User: The target is fibroblast growth factor 1: MAEGEITTFAALTERFNLPLGNYKKPKLLYCSNGGHFLRILPDGTVDGTRDRSDQHIQLQLSAESAGEVYIKGTETGQYLAMDTEGLLYGSQTPNEECLFLERLEENHYNTYTSKKHAEKNWFVGLKKNGSCKRGPRTHYGQKAILFLPLPVSSD

The starting minibinder is: LDELKKLLRELARIAMKMMKRAAKAGNKELAEILEDYKKELMFMLDEIIRAEEEEKEDDDDDDHQ

The predicted pose of the binder on its target:
Amino acid sequence: MAEGEITTFAALTERFNLPLGNYKKPKLLYCSNGGHFLRILPDGTVDGTRDRSDQHIQLQLSAESAGEVYIKGTETGQYLAMDTEGLLYGSQTPNEECLFLERLEENHYNTYTSKKHAEKNWFVGLKKNGSCKRGPRTHYGQKAILFLPLPVSSD
Amino acid sequence: LDELKKLLRELARIAMKMMKRAAKAGNKELAEILEDYKKELMFMLDEIIRAEEEEKEDDDDDDHQ
Repeated sequence: MAEGEITTFAALTERFNLPLGNYKKPKLLYCSNGGHFLRILPDGTVDGTRDRSDQHIQLQLSAESAGEVYIKGTETGQYLAMDTEGLLYGSQTPNEECLFLERLEENHYNTYTSKKHAEKNWFVGLKKNGSCKRGPRTHYGQKAILFLPLPVSSD
Repeated sequence: LDELKKLLRELARIAMKMMKRAAKAGNKELAEILEDYKKELMFMLDEIIRAEEEEKEDDDDDDHQ
């Protein structure tokens, strides 16, 4: 974007771009590594599945403030959370472990980092086989941390 | 598959251009639809790339279970 275009485009895109998910509708979080959708199971286990029709992959994102989101499974009402060891889990109540910093990367994928562990740069990530990648094993540049928020397919 | 990937990249680029035009015109609803469409194209492109690289995909950076 040229500087002049940036000024005009930025004014328009503040309403349509970053963080521009449609937060009024549920999303699927597709992980670039392995092709899994992020899933929060009823027992609080977090993993990924390739089954786009799975009933536990529909996620409602909600902004706490600019760039800070809660991620809630619509089926169970559980919030995505990251504990002190970097393990993802589903929490029945929103707490400070449930806040993630959402960032749109240059490649147009999103990354999510734990706000509580922000100085450690622990990302939400899925391994190629669909199991969670622990926060300490994540770092910028991995495919495992790249997510694409997709619309839920038609009714 | 190289031809299909080229087409998907071009479609995604066109969708982005259309989204920007819709946003500039103040049509917020259309811009959101086009953004979703672009993301679905990116999804399809990524799935094709993944299928081509399945024997070379990064294995788990495993935590021992």

Reply: All structures and binding outcomes here are computed predictions, not measurements.

User: What happens in the first round, changing the binder's aspartate 60 to glycine?

Reply: Asp60 sits in a loop against the target's Lys127. The change is predicted to leave binding about the same, so the starting design remains the incumbent, the best so far. The binder shifts and Gly60 has no lasting contact, suggesting that the old one adds little.

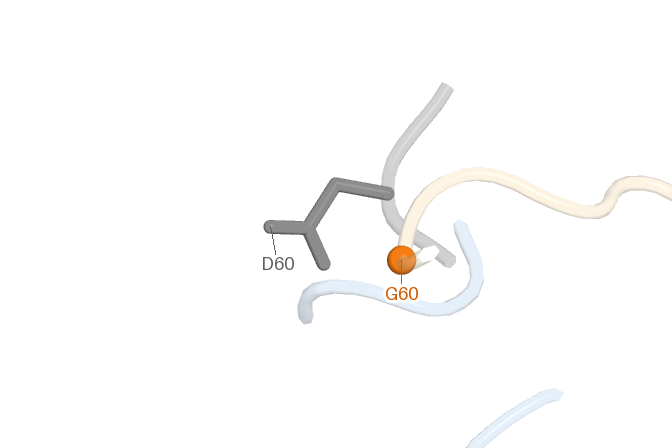
Aspartate 60 (gray) to glycine (orange), with the old binder overlaid on the new pose and no target residue (otherwise blue) close enough to draw. These views use one predicted model apiece and draw its polar contacts as dashes; the description keeps to bonds found in a majority of the models.

User: And lysine 20 to methionine?

Reply: Lys20, in the first helix, rests on the target's Phe9. Methionine is predicted to be tolerated, without displacing the incumbent. It meets the target's Leu12 in a shifted pose, perhaps trading one nonpolar contact for another.

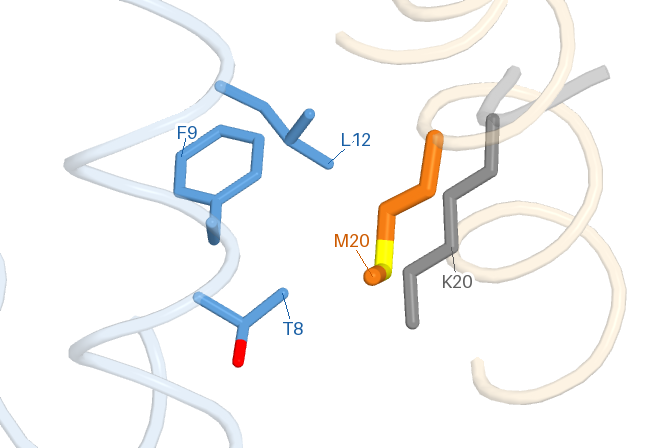
Lysine 20 to methionine, with the target's Thr8, Phe9 and Leu12.

User: What about glutamate 57 to arginine?

Reply: Glu57, in the second helix, touches the target's Lys128. Predicted binding hardly moves, and glutamate stays. Arginine finds no steady partner, so this contact seems dispensable.

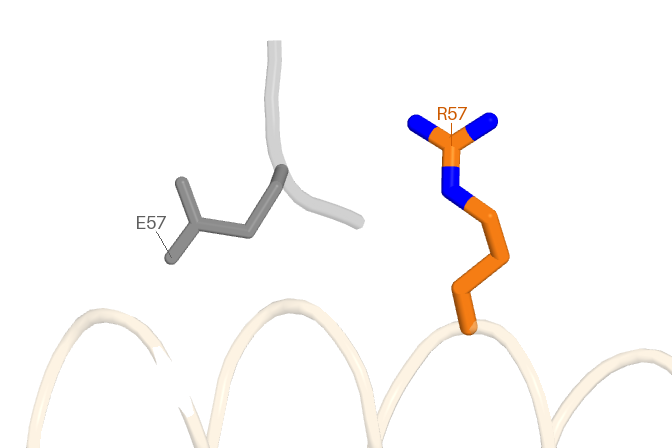
Glutamate 57 to arginine, with the old binder overlaid on the new pose.

User: And lysine 39 to phenylalanine?

Reply: Lys39, in the second helix, lies against the target's Leu148 and Pro149. The change is predicted to strengthen binding greatly, making this the new incumbent. Phe39 keeps both contacts and adds the target's Asn110. An aromatic ring probably suits this largely nonpolar patch better than a flexible, charged chain.

The binder also repositions: its Met16 reaches the target's Leu104, its Lys38 meets His108, and its Glu35 hydrogen bonds to the backbone of Leu20. Its Glu40 loses a salt bridge to the target's Arg52. Some of the gain may come from this rearrangement.

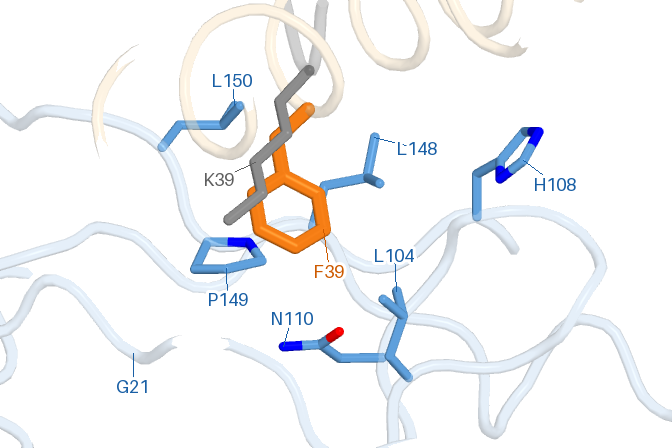
Lysine 39 to phenylalanine, with the target's Leu104, Asn110, Leu148 and Pro149.

User: How does glutamate 35 to glutamine fare?

Reply: From the second helix, Glu35 touches the target's Pro19 and Leu20 and hydrogen bonds to the backbone of Leu20 and Gly21. The variant is predicted to bind about equally well and is not kept. In a shifted pose, Gln35 only grazes the target's Pro19, Leu20 and Leu104. The binder's Met19 and Glu32 also lose contacts, while its Glu47 settles against the target's Tyr30, possibly compensating.

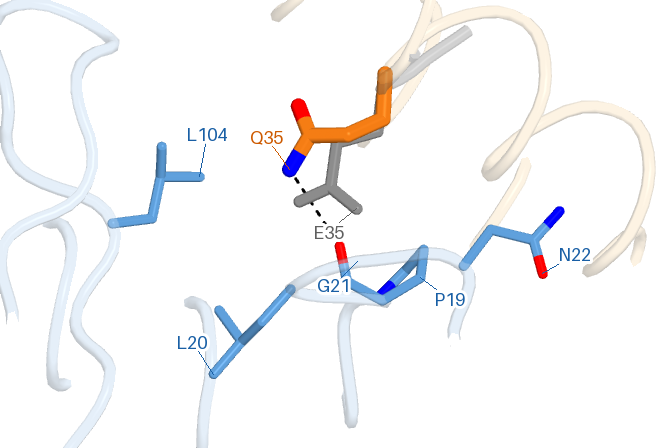
Glutamate 35 to glutamine, with the target's Pro19, Leu20, Gly21 and Leu104.

User: And glutamate 32 to serine?

Reply: Glu32, in the second helix, contacts the target's Leu20 and Asn22 and forms a salt bridge with Lys24. The change is predicted to be neutral, so the incumbent stands. Serine's hydroxyl can suit a polar neighbor, and Ser32 hydrogen bonds to Asn22, which may offset the lost bridge.

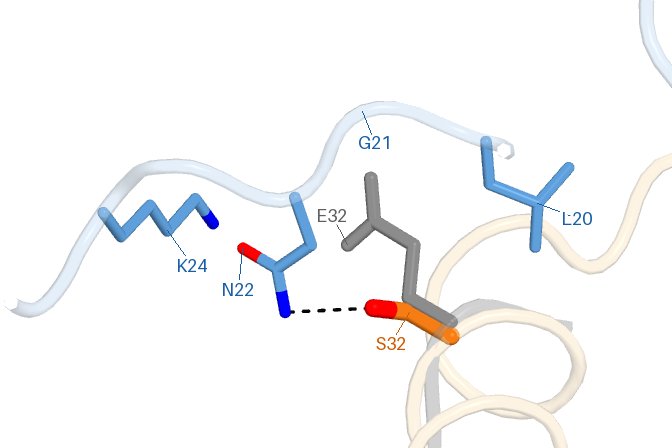
Glutamate 32 to serine, with the target's Leu20, Asn22 and Lys24.

User: What does lysine 24 to isoleucine do?

Reply: Lys24, in the first helix, just brushes the target's Ala10. Predicted binding is similar, and lysine remains. Isoleucine makes no persistent contact, so its nonpolar bulk apparently goes unused.

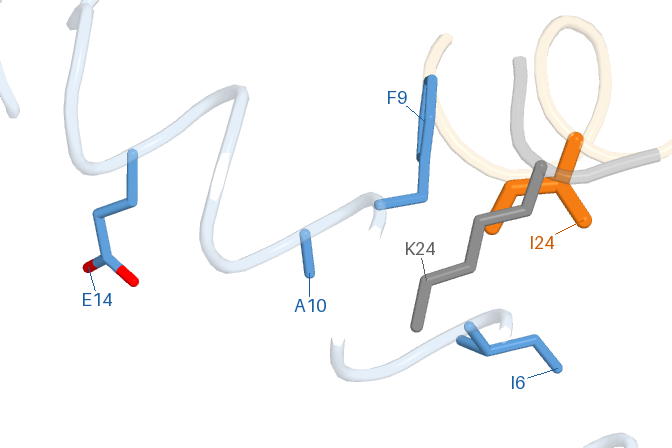
Lysine 24 to isoleucine, with the target's Phe9, Ala10 and Glu14.

User: And aspartate 46 to asparagine?

Reply: Asp46, in the second helix, hydrogen bonds to the target's Tyr30, Ser32 and Tyr109. Asparagine is predicted to be tolerated but is not carried forward. It preserves these bonds and adds one to the backbone of Ser32, suggesting that hydrogen bonding matters more here than charge.

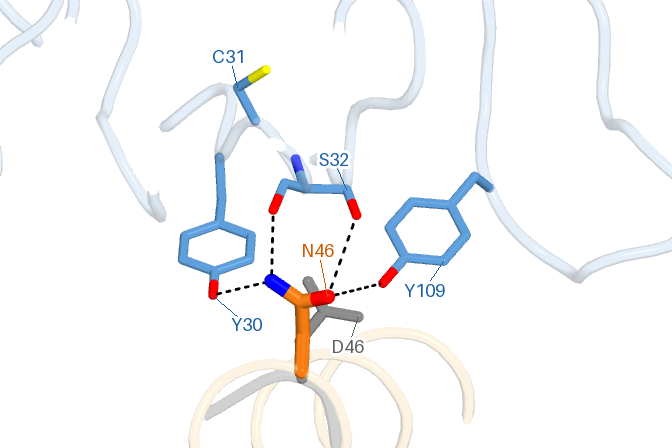
Aspartate 46 to asparagine, with the target's Tyr30, Ser32 and Tyr109.

User: What about lysine 38 to methionine?

Reply: Lys38, in the second helix, leans on the target's His108 and hydrogen bonds to its backbone. This variant is predicted to bind better and becomes the incumbent. Met38 gives up that bond but touches both His108 and the target's Leu104, plausibly extending the nonpolar contact beside the binder's Phe39. Meanwhile, the target's Tyr30 gains packing from the binder's Glu47 and loses its hydrogen bond to Asp46.

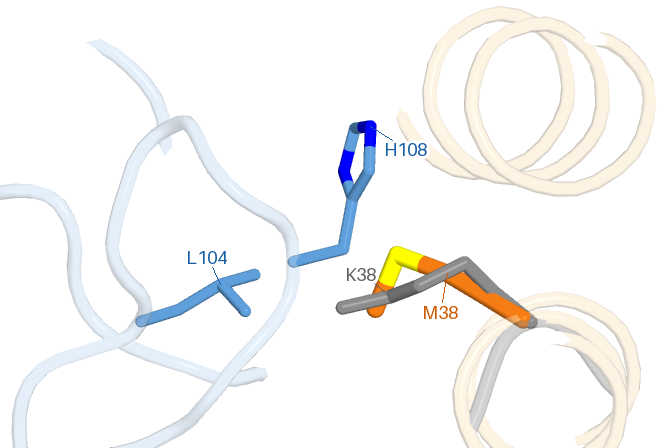
Lysine 38 to methionine, with the target's Leu104 and His108.

User: And lysine 28 to histidine?

Reply: Lys28, early in the second helix, touches the target's Phe9. The change is predicted to make little difference and is set aside. His28 loses that contact, while the binder's Ala12 meets the target's His108, perhaps an even exchange.

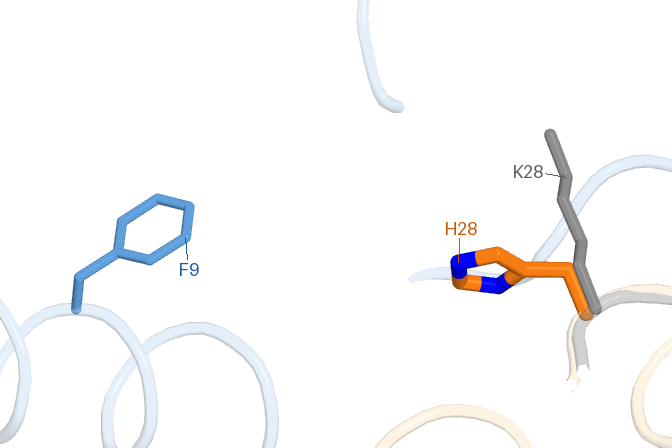
Lysine 28 to histidine, with the target's Phe9.

User: How about methionine 19 to lysine?

Reply: Met19, in the first helix, sits against the target's Leu20. Predicted binding holds level, and methionine stays. Lysine also reaches Leu20, probably using the hydrocarbon part of its chain.

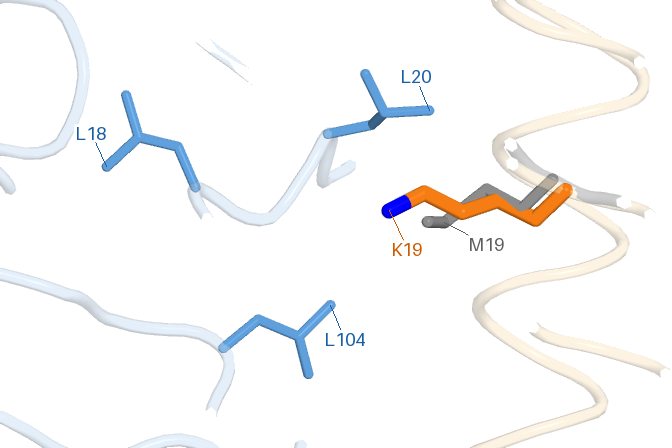
Methionine 19 to lysine, with the target's Leu18, Leu20 and Leu104.

User: And glutamate 52 to glutamine?

Reply: Glu52, in the second helix, has no regular partner on the target. This round is predicted to be neutral, leaving the incumbent in place. Gln52 has no partner either, which likely explains the result.

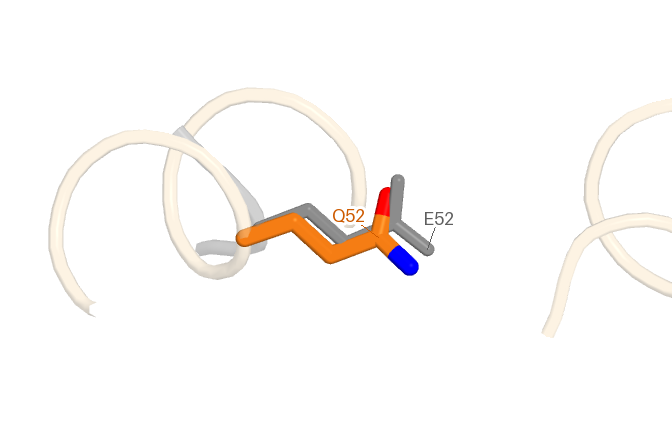
Glutamate 52 to glutamine, with no target residue near enough to draw.

User: What does glutamate 32 to serine do now that the binder carries Met38?

Reply: Glu32 still touches the target's Leu20 and Asn22 and pairs with Lys24. Serine is again predicted to be tolerated and is not adopted. This time it only skims Asn22, so the earlier hydrogen bond seems unnecessary for that tolerance.

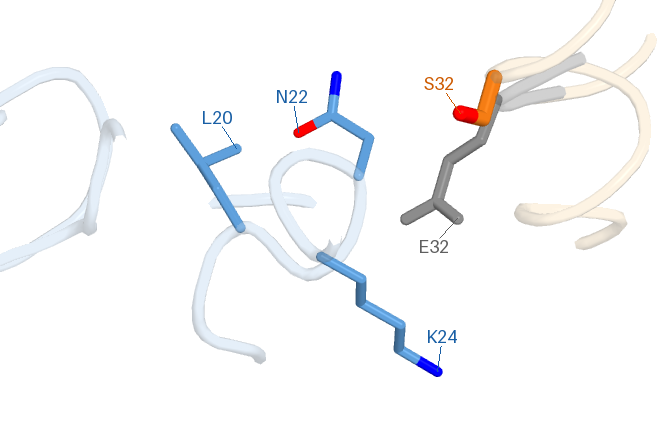
Glutamate 32 to serine, with the target's Leu20, Asn22 and Lys24.

User: And glutamate 32 to lysine?

Reply: This reverses the charge paired with the target's Lys24. The variant is predicted to bind much like the incumbent, which stays. Lys32 makes only faint contact with the target's Leu20. Together with the serine rounds, this suggests that the salt bridge contributes little.

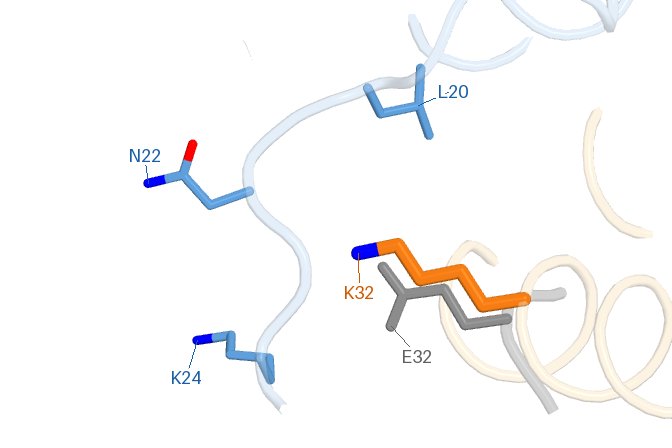
Glutamate 32 to lysine, with the target's Leu20, Asn22 and Lys24.

User: What about methionine 16 to tyrosine?

Reply: Met16, in the first helix, lies on the target's Leu104 and His108. The change is predicted neither to strengthen nor to weaken binding appreciably, so methionine remains. Tyrosine touches the same residues, implying room for a ring but no reward.

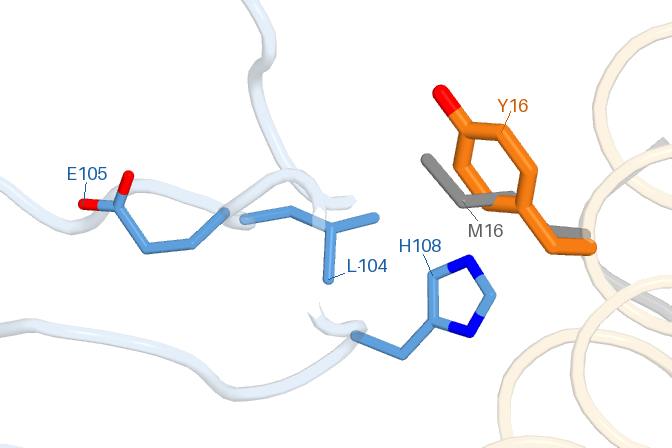
Methionine 16 to tyrosine, with the target's Leu104, Glu105 and His108.

User: And glutamate 40 to glycine?

Reply: Glu40, in the second helix, rests against the target's Pro151. Glycine is predicted to be tolerated, though it is not retained. The contact disappears with the side chain, so it is probably minor.

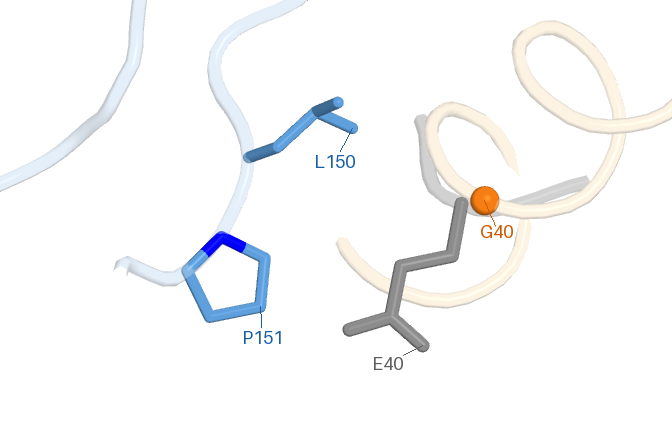
Glutamate 40 to glycine, with the target's Leu150 and Pro151.

User: How does glutamate 57 to tyrosine fare?

Reply: Glu57 now forms a salt bridge with the target's Lys128. Predicted binding is essentially unchanged, and the incumbent holds. Like arginine earlier, tyrosine makes no lasting contact, again suggesting that this pairing is optional.

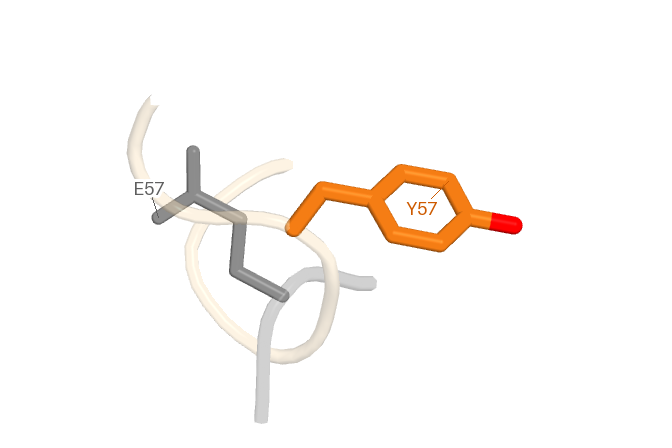
Glutamate 57 to tyrosine, with the old binder overlaid on the new pose.

User: Which design is best overall?

Reply: The one combining lysine 39 to phenylalanine with lysine 38 to methionine. It is predicted to bind far better than the start, with a confidently modelled interface.

Its sequence is: LDELKKLLRELARIAMKMMKRAAKAGNKELAEILEDYMFELMFMLDEIIRAEEEEKEDDDDDDHQ

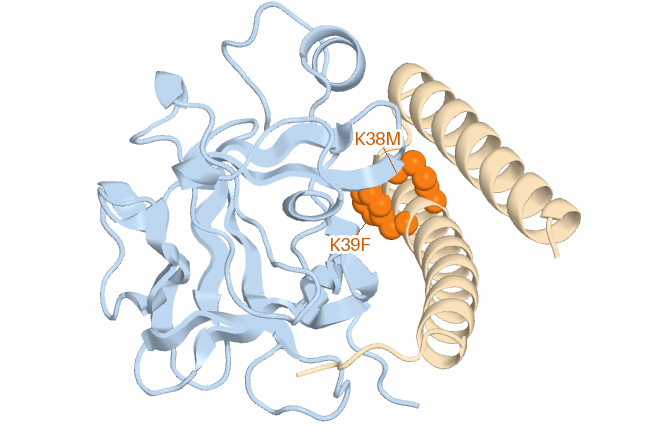
The final complex, with the target pale blue, the binder pale orange and its changed side chains, Met38 and Phe39, as orange spheres.

User: What does this target want from a binder?

Reply: The predictions favor a helix presenting nonpolar side chains to the target's strands. In place of lysines, they prefer an aromatic ring at binder position 39, against the target's Leu104, Asn110, Leu148 and Pro149, and methionine at 38, against Leu104 and His108.

The binder's Met42 and Phe43 continue this face over the target's Tyr109, Leu148, Tyr30 and Leu150, though no round tests them. Beside them, binder position 46 accepts either aspartate or asparagine as a hydrogen bonding partner for the target's Ser32 and Tyr109.

Binder positions 16 and 19 accept other long or bulky side chains that preserve their contacts, while the salt bridges from 32 and 57 appear expendable. The predictions thus favor covering the central nonpolar patch, keeping lysine out of positions 38 and 39, and not relying on peripheral charge changes for gains.